The target is a putative N-acetyltransferase from Saccharomycetales.

Target sequence: MSIRKLTVEDFEPAVKCITACFESDQVDRYLSHCDGRTEAEARKLDEEIFGYIIYAHLMNGLVITIGDFEGIACWMPPGKNMDDWWTILRSGMWRLNFKFGAEGRARYFNEFLPLLNETKARVLGPERDQNSWYLVYLGTLPTARGKGYSRKLVEYVTAMADADFLYCYLESSAFENRAIYERFGFTYKDTIHLKREKEPIPLEIMVREPNPIIPERAQRKPVKADSPKLQVQHVEDMEEQPAMAPAAKI

Starting nanobody, numbered sequentially along the chain: QVQLVESGGGLVQAGGSLRLSCAASGFTFDDYSMNWFRRAPGKEREFVAAIRWKDGPPFYTDSVQGRFTISRDHAKNTVSLQMNSLRPEDTAVYYCAAMSSVRGYFQLYWGQGTRVTVSA

Computed backbone of the complex, before any changes:
């Protein structure tokens, strides 16, 4: 299966795919299951939030699929974000002022977004915070698991990050995913918590350092005045992971 | 107190023009976008046009590109929307809004709205 880059024309199937992948995600439920909403109202709000985030990534980021919406990833490239006023207007995210009640606004605007932003800046430092690949969503439909889709979706970007000597960053809402991300070269850095429920909801912070490929003809690095983008194909093609799981949230 | 007051709405025939104005007071505008939104009968509010108060280019939703022009006047603390080649589907209440965003957190301030009706 090959990876396809999505455009705004793919908005509806992309949202459908992400919604299915994150149906049980505790961070998404934390943001939507408050303010007296019924289950049906909260799930509609989840889908709308996914829509705003997907659209923002279609505008400023990279949204990729494999198996024609059997797997999906949302990445924010170096120097890009979704928190400028234009992106908030175009994505429809401004509508959250009307869709959240007081508790939802407290959870999303006063807790969740500041915590994520402050954590990323702290863990990466100011320069890498602005100049890294950010994996925001990674999901595979349950029916498509075991096909190596998460590896392909991650390695599509980590290959570019390695070539450009850039870090990758994520927050994971699912405890079982740490080992999977470690196989992709991520290292655990910290756990942070959302605390407006009795049981705090953990998010695990993971960072991947670039791993340049050494050129095939040079085992002992040739003397170069140029870019360290010269690579050696001594890194074996890694096998697929036995299980894949969605990345945390936004 | 932030206050935004729209004016200039009315009834116009299709193909005609209107100019909306928004008078703003009660805050500094340096890091804000000034915006026009609209709400058609039975629909949710939608974005129409925006301009950064300090500087920068205007932005428009696709359906009004080339027909509507947003502008600002720093001396009068006003934002205007020149609406040309009006269509019946432009019929809505038009709202002036000021918005700031800091790292994903944002605040919106809304005017009361001005009604525009475009007859066939």
């Amino acid at each position: 299966m090959s990876i396809r880059k999505l455009t705004v024309e793919d908005f509806e199937p992309a949202v459908k795919c992400i919604t299915a992948c994150f149906e049980s995600d505790q961070v998404d439920r934390y943001l939507s299951h408050c303010d007296g909403r019924t289950e049906a109202e909260a799930r509609k709000l989840d889908e709308e939030i996914f829509g705003y985030i997907i659209y923002a990534h279609l505008m400023n980021g990279l949204v990729i699929t494999i198996g024609d919406f059997e797997g999906i990833a949302c990445w924010m490239p170096p120097g890009k974000n979704m928190d400028d006023w234009w992106t908030i207007l175009r994505s429809g995210m401004w509508r959250l002022n009307f869709k959240f009640g007081a508790e939802g606004r407290a959870r999303y605007f006063n807790e969740f977004l500041p915590l994520l932003n402050e954590t990323k800046a702290r863990v990466l430092g100011p320069e890498r915070d602005q100049n890294s690949w950010y994996l925001v969503y990674l999901g595979t439909l349950p029916t498509a698991r075991g096909k190596g889709y998460s590896r392909k979706l991650v390695e599509y970007v980590t290959a570019m990050a390695d070539a450009d000597f850039l870090y990758c960053y994520l927050e994971s809402s699912a405890f079982e995913n740490r080992a999977i991300y470690e196989r992709f070269g991520f290292t655990y850095k910290d756990t942070i918590h959302l605390k407006r429920e009795k049981e705090p909801i953990p998010l695990e912070i993971m960072v991947r350092e670039p791993n340049p490929i050494i050129p095939e003809r040079a085992q002992r690095k040739p003397v170069k005045a140029d870019s360290p983008k010269l690579q050696v194909q001594h890194v074996e093609d890694m096998e697929e992971q036995p299980a894949m799981a969605p990345a945390a949230k936004i | 107190q932030v206050q935004l007051v729209e004016s200039g709405g009315g009834l116009v025939q299709a193909g005609g023009s209107l100019r909306l104005s928004c008078a703003a007071s009660g805050f500094t505008f340096d890091d804000y976008s000034m915006n026009w939104f609209r709400r058609a009968p039975g629909k949710e509010r939608e974005f129409v046009a925006a301009i950064r108060w300090k500087d920068g280019p205007p932005f428009y939703t696709d359906s009004v590109q080339g027909r509507f022009t947003i502008s600002r006047d720093h001396a009068k603390n006003t934002v205007s929307l020149q609406m040309n080649s009006l269509r019946p589907e432009d019929t809505a209440v038009y709202y002036c809004a000021a918005m700031s965003s800091v790292r994903g957190y944002f605040q919106l301030y809304w005017g009361q709205g001005t009604r525009v009706t475009v007859s066939a």

Nothing here has been measured: the structures and all effects on binding are a model's predictions.

## Round 1: R103F

The CDR3 mutation R103F leaves predicted affinity about the same. The binder's R103 makes a backbone hydrogen bond to target N117, which phenylalanine only grazes. Neighbouring binder G104 takes up such a bond instead, perhaps offsetting the loss. The starting design remains the reference, the best design so far, on which each new variant is built.

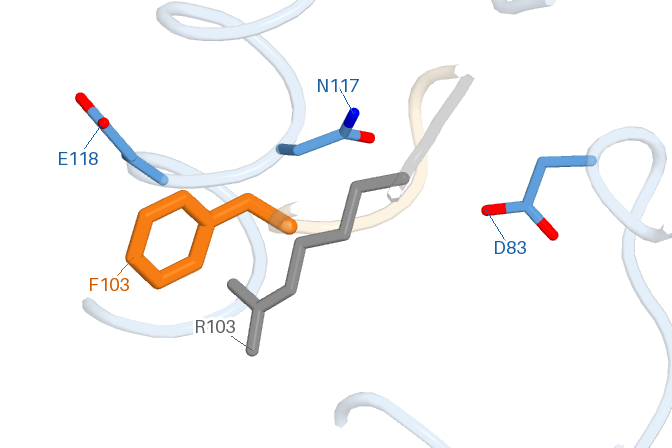
R103F near target D83, N117 and E118, with the old side chain gray, the new one orange and target residues blue. Dashes in these pictures mark polar contacts in a single prediction; the text follows the consensus of the predictions, so the two can differ.

## Round 2: G104H

With G104H in CDR3, the modelled interface is neither better nor worse. Glycine hardly reaches the target, whereas histidine rests against target P114 and N117 and makes a backbone hydrogen bond to the latter. The pose shifts, and the added contacts bring no net benefit.

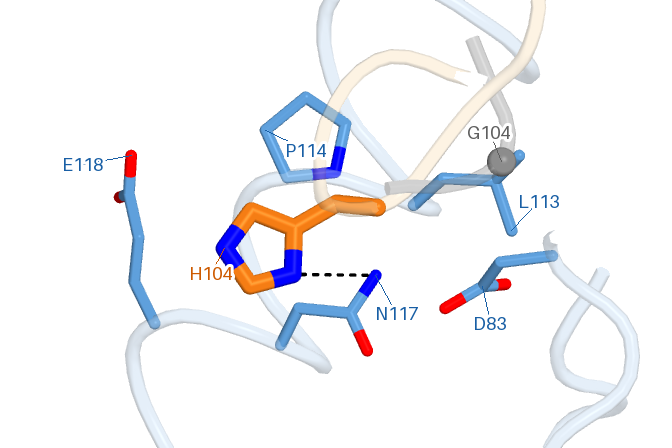
G104H with target L113, P114 and N117.

## Round 3: N35R

N35R in CDR1 is expected to reduce affinity sharply. The asparagine lies against target L89, and with arginine the model cannot place the binder reliably. A long, charged side chain probably fits poorly beside this leucine.

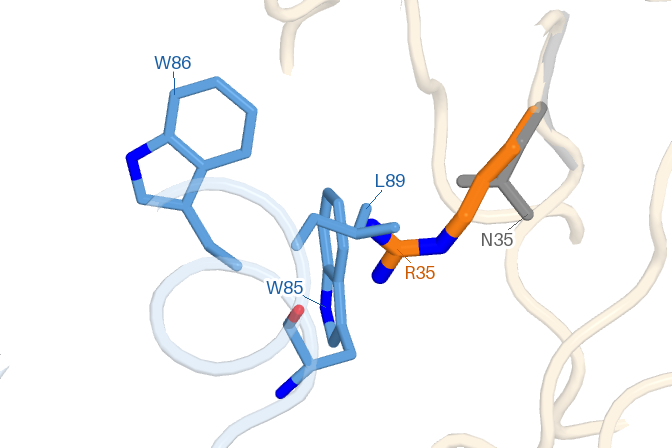
N35R laid onto the reference pose, beside target W85, W86 and L89.

## Round 4: R52M and S101M

Together, R52M in CDR2 and S101M in CDR3 make little difference to predicted binding. Both methionines keep contact with target W85, but the serine's hydrogen bond to the target D83 backbone disappears. The binder shifts, gaining contacts with target N97, F98 and P114 while its M99 leaves target I88. Neither mutation is kept.

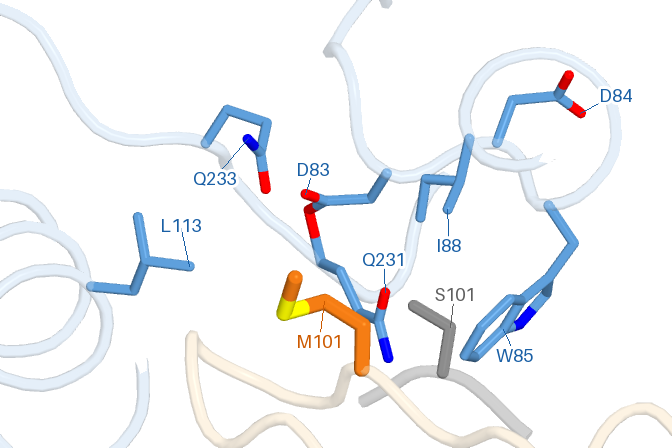
S101M with target D83, D84, W85 and I88.

## Round 5: L108G

By the model, the CDR3 variant L108G is about as likely to bind as the reference. The leucine's contact with target W94 is lost, as are those of binder M99 with target I88 and L89. New contacts with target F98 and P114 may compensate. The leucine stays.

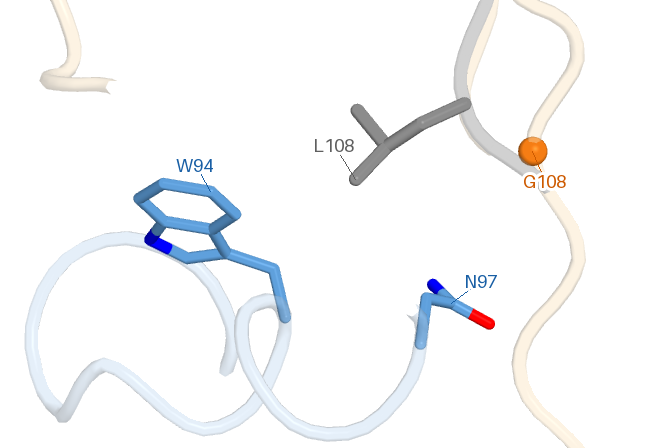
L108G beside target W94 and N97.

## Round 6: M99L and Q107R

When M99L and Q107R enter CDR3 together, the modelled interface improves. Leucine covers the same hydrophobic target residues as methionine: W85, I88 and L89. Arginine just reaches target N110, where glutamine has no lasting partner, and binder R45 gains contact with target F98. These small changes do not show which mutation is responsible, and both pass into the new reference.

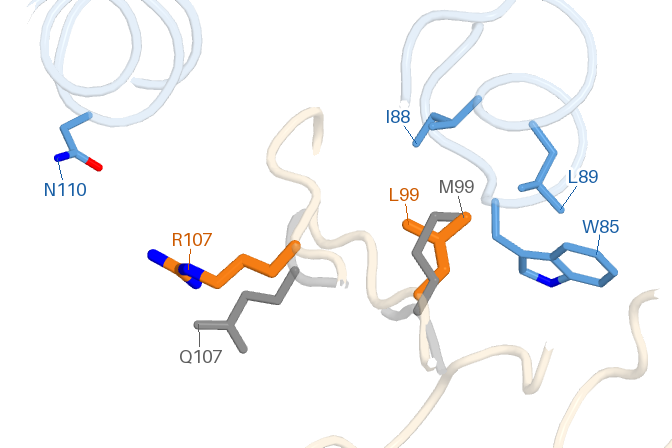
M99L and Q107R with target W85, I88, L89 and N110.

## Round 7: F106W

F106W in CDR3 is expected to enhance affinity and is carried forward. Phenylalanine sits among target I88, M93, W94 and F109. Tryptophan keeps these partners and extends to target Y108, suggesting that the larger ring fills this hydrophobic site better. Binder R107 also settles against target F109 and hydrogen-bonds to its backbone.

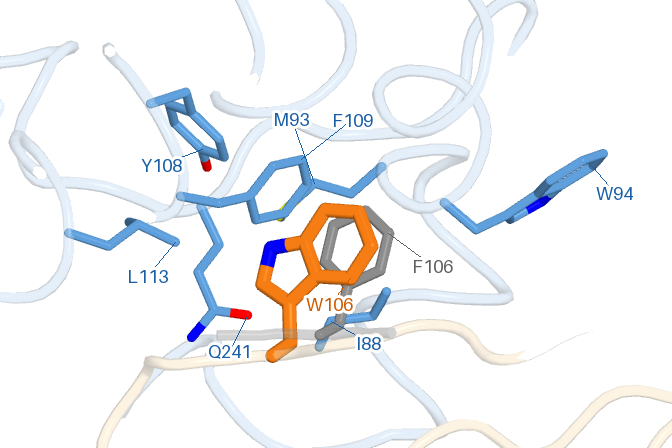
F106W among target I88, M93, W94, Y108 and F109.

## Round 8: R103H

R103H has no appreciable effect on predicted affinity. In the current reference, the arginine forms a salt bridge with target D129 as well as its backbone hydrogen bond to target N117. Histidine loses both, so they appear dispensable, although binder Y105 gains contact with target L113.

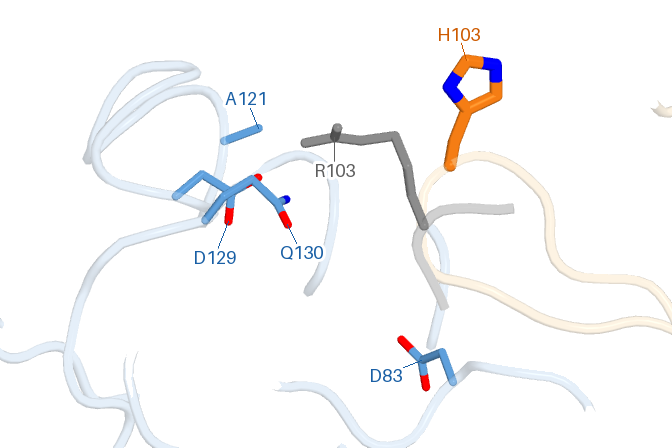
R103H near target D83, A121, D129 and Q130.

## Round 9: Y32F

After Y32F in CDR1, the modelled interface holds steady. Either ring merely brushes target W85, and the tyrosine hydroxyl seems to contribute little. The reference is unchanged.

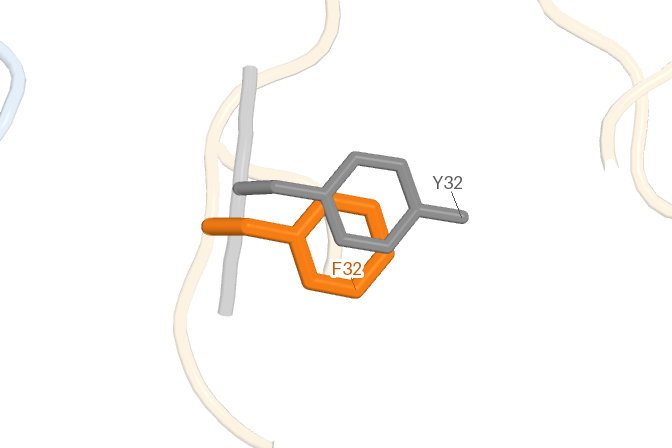
Y32F, with no target residue close enough to be drawn.

## Round 10: S33D and R103S

Combining S33D in CDR1 with R103S in CDR3 makes the design far less likely to bind, by the model. Aspartate still meets target W85, but puts a negative charge against its ring. Serine at 103 gives up the bonds to target N117 and D129. Binder A50 replaces R52 against target W85, while binder L99 and W106 lose target L89 and Y108, respectively. This round alone cannot apportion the damage.

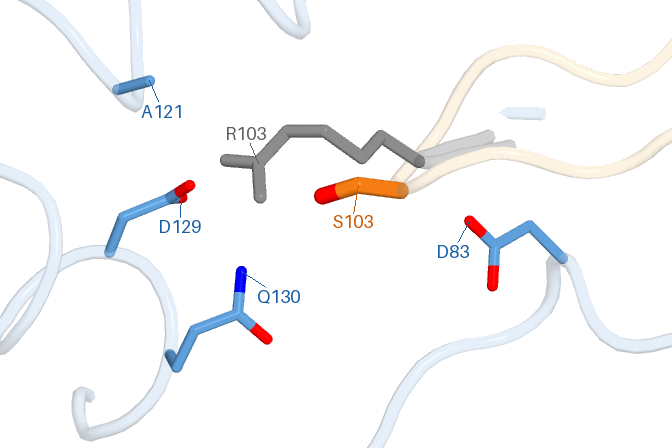
R103S in the double mutant, near target D83, A121, D129 and Q130.

## Round 11: G104N and W106S

With G104N and W106S in CDR3, the modelled interface deteriorates severely. In the reference, binder G104 makes a backbone hydrogen bond to target D83 and binder W106 fills the hydrophobic site, but the variant finds no dependable placement. Removing the large ring is a plausible cause, though neither mutation is tested alone.

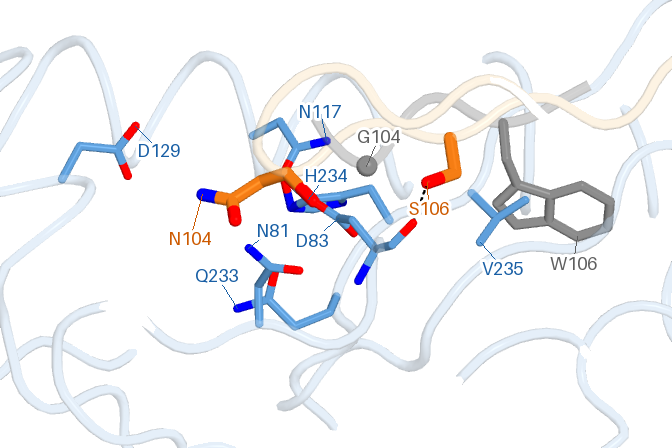
G104N and W106S with target N81, D83, N117 and D129.

## Round 12: R103S

On its own, R103S leaves expected affinity essentially unchanged and is not adopted. Serine again loses the salt bridge to target D129 and the hydrogen bond to target N117. The loss in round 10 therefore points to S33D, alone or in combination, perhaps because a carboxylate is costly to shield from water beside target W85.

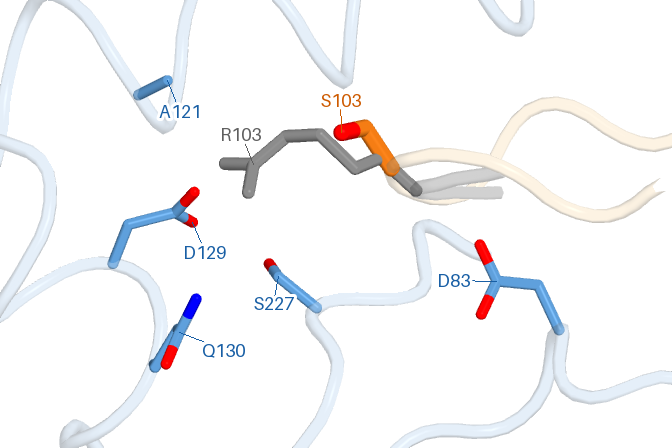
R103S near target D83, A121, D129 and Q130.

## Round 13: G104S

G104S makes binding no more or less likely, by the model. The backbone hydrogen bond to target D83 gives way to one with target N117, apparently an even exchange. Glycine is retained.

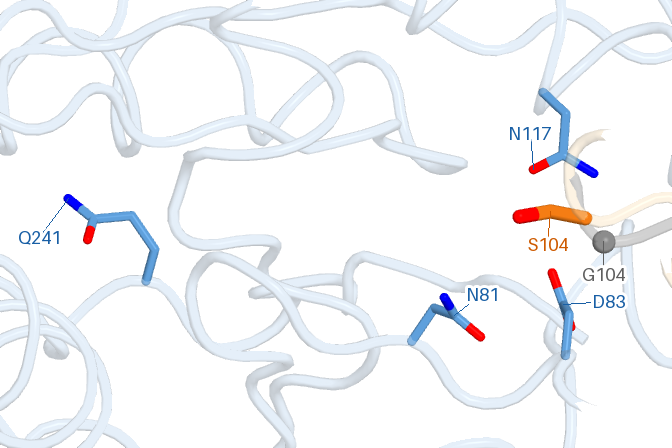
G104S with target N81, D83 and N117.

## Round 14: D30S and R107K

The pair D30S in CDR1 and R107K in CDR3 is expected to reduce affinity. Binder position 30 has no stable target partner before or after. Lysine preserves the charge at 107 but loses both the packing and the backbone hydrogen bond with target F109, and binder G104 releases target D83. The contacts implicate R107K without isolating it.

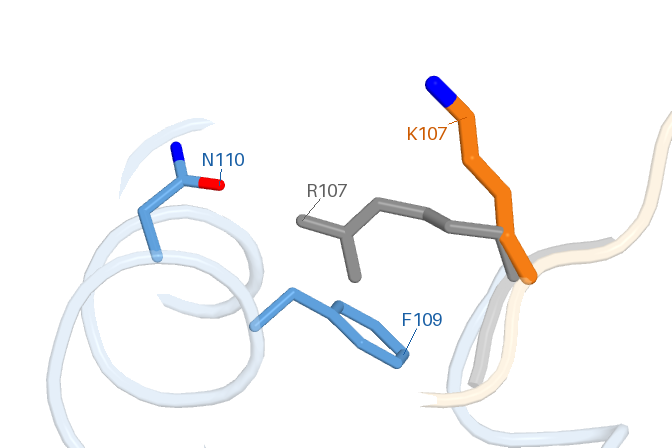
R107K beside target F109 and N110.

## Round 15: R107I

The single mutation R107I causes the modelled interface to deteriorate. Isoleucine fails to engage target F109, and binder W106 loses target Y108. A hydrophobic side chain seems a poor substitute for arginine's reach and hydrogen-bond donors.

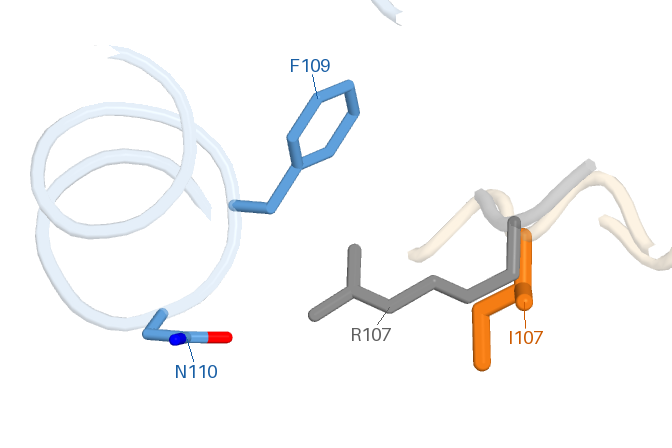
R107I beside target F109 and N110.

## Round 16: Y105G

Y105G in CDR3 yields a design more likely to bind, by the model, and it becomes the reference. Tyrosine leans on target P114, whereas glycine only skims target D83, L113 and N117. Binder R103 and G104 also lose their backbone hydrogen bonds to the target. These losses do not explain the gain, though glycine may let the loop adopt a less strained shape.

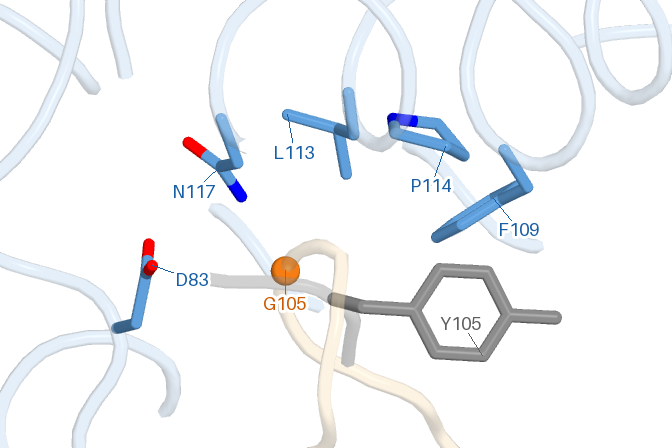
Y105G with target D83, L113, P114 and N117.

## Round 17: R107S

R107S is expected to reduce affinity greatly. Serine keeps neither of arginine's interactions with target F109. Binder W106 also loses a hydrogen bond to target Y108, and binder L108 parts from target F98. A new hydrogen bond between binder W110 and target N97 does not make up the difference. The arginine may help hold its neighbours in place.

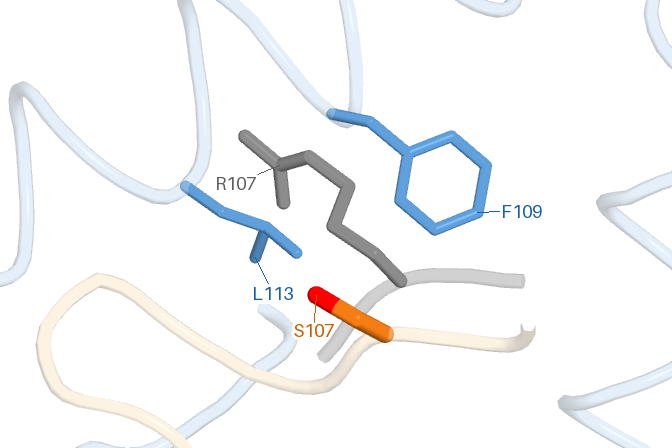
R107S beside target F109 and L113.

## What the target favors

The best design comes from round 16. It carries M99L, Y105G, F106W and Q107R, and is predicted to be far more likely to bind than the starting nanobody, with a confidently modelled interface.

Final sequence: QVQLVESGGGLVQAGGSLRLSCAASGFTFDDYSMNWFRRAPGKEREFVAAIRWKDGPPFYTDSVQGRFTISRDHAKNTVSLQMNSLRPEDTAVYYCAALSSVRGGWRLYWGQGTRVTVSA

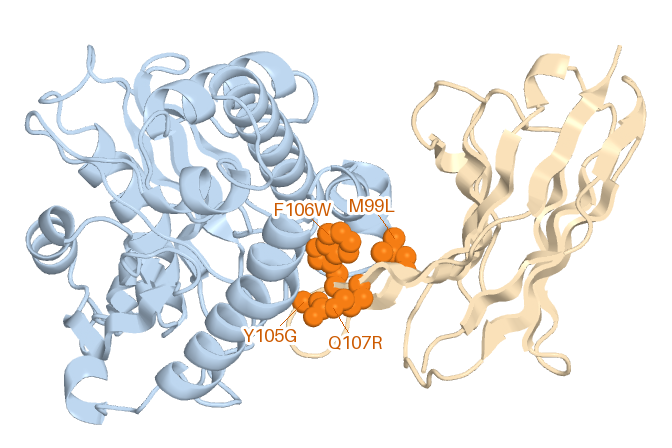
The final complex, with the target pale blue, the binder pale orange and side chains that differ from the start as orange spheres.

The predictions favor a binder that covers the target's hydrophobic helical surface. Binder S33, R52, F59 and L99 gather around target W85, and binder F37, F47 and L99 meet target L89. Target F98 is covered by binder R45, L108 and W110.

The clearest preferences lie in CDR3. Position 106 favors tryptophan, which spans target I88, M93, W94 and F109 and hydrogen-bonds to target Y108. Position 107 favors arginine, whose hold on target F109 is not reproduced by lysine, isoleucine or serine. Glycine is preferred over tyrosine at 105, while 103 and 104 tolerate every single substitution tried, so extra contacts there need not help.

The predictions argue against arginine at binder position 35 and against replacing R107. Less directly, since the evidence comes from paired mutations, they also discourage a negative charge at 33 and a small polar side chain at 106.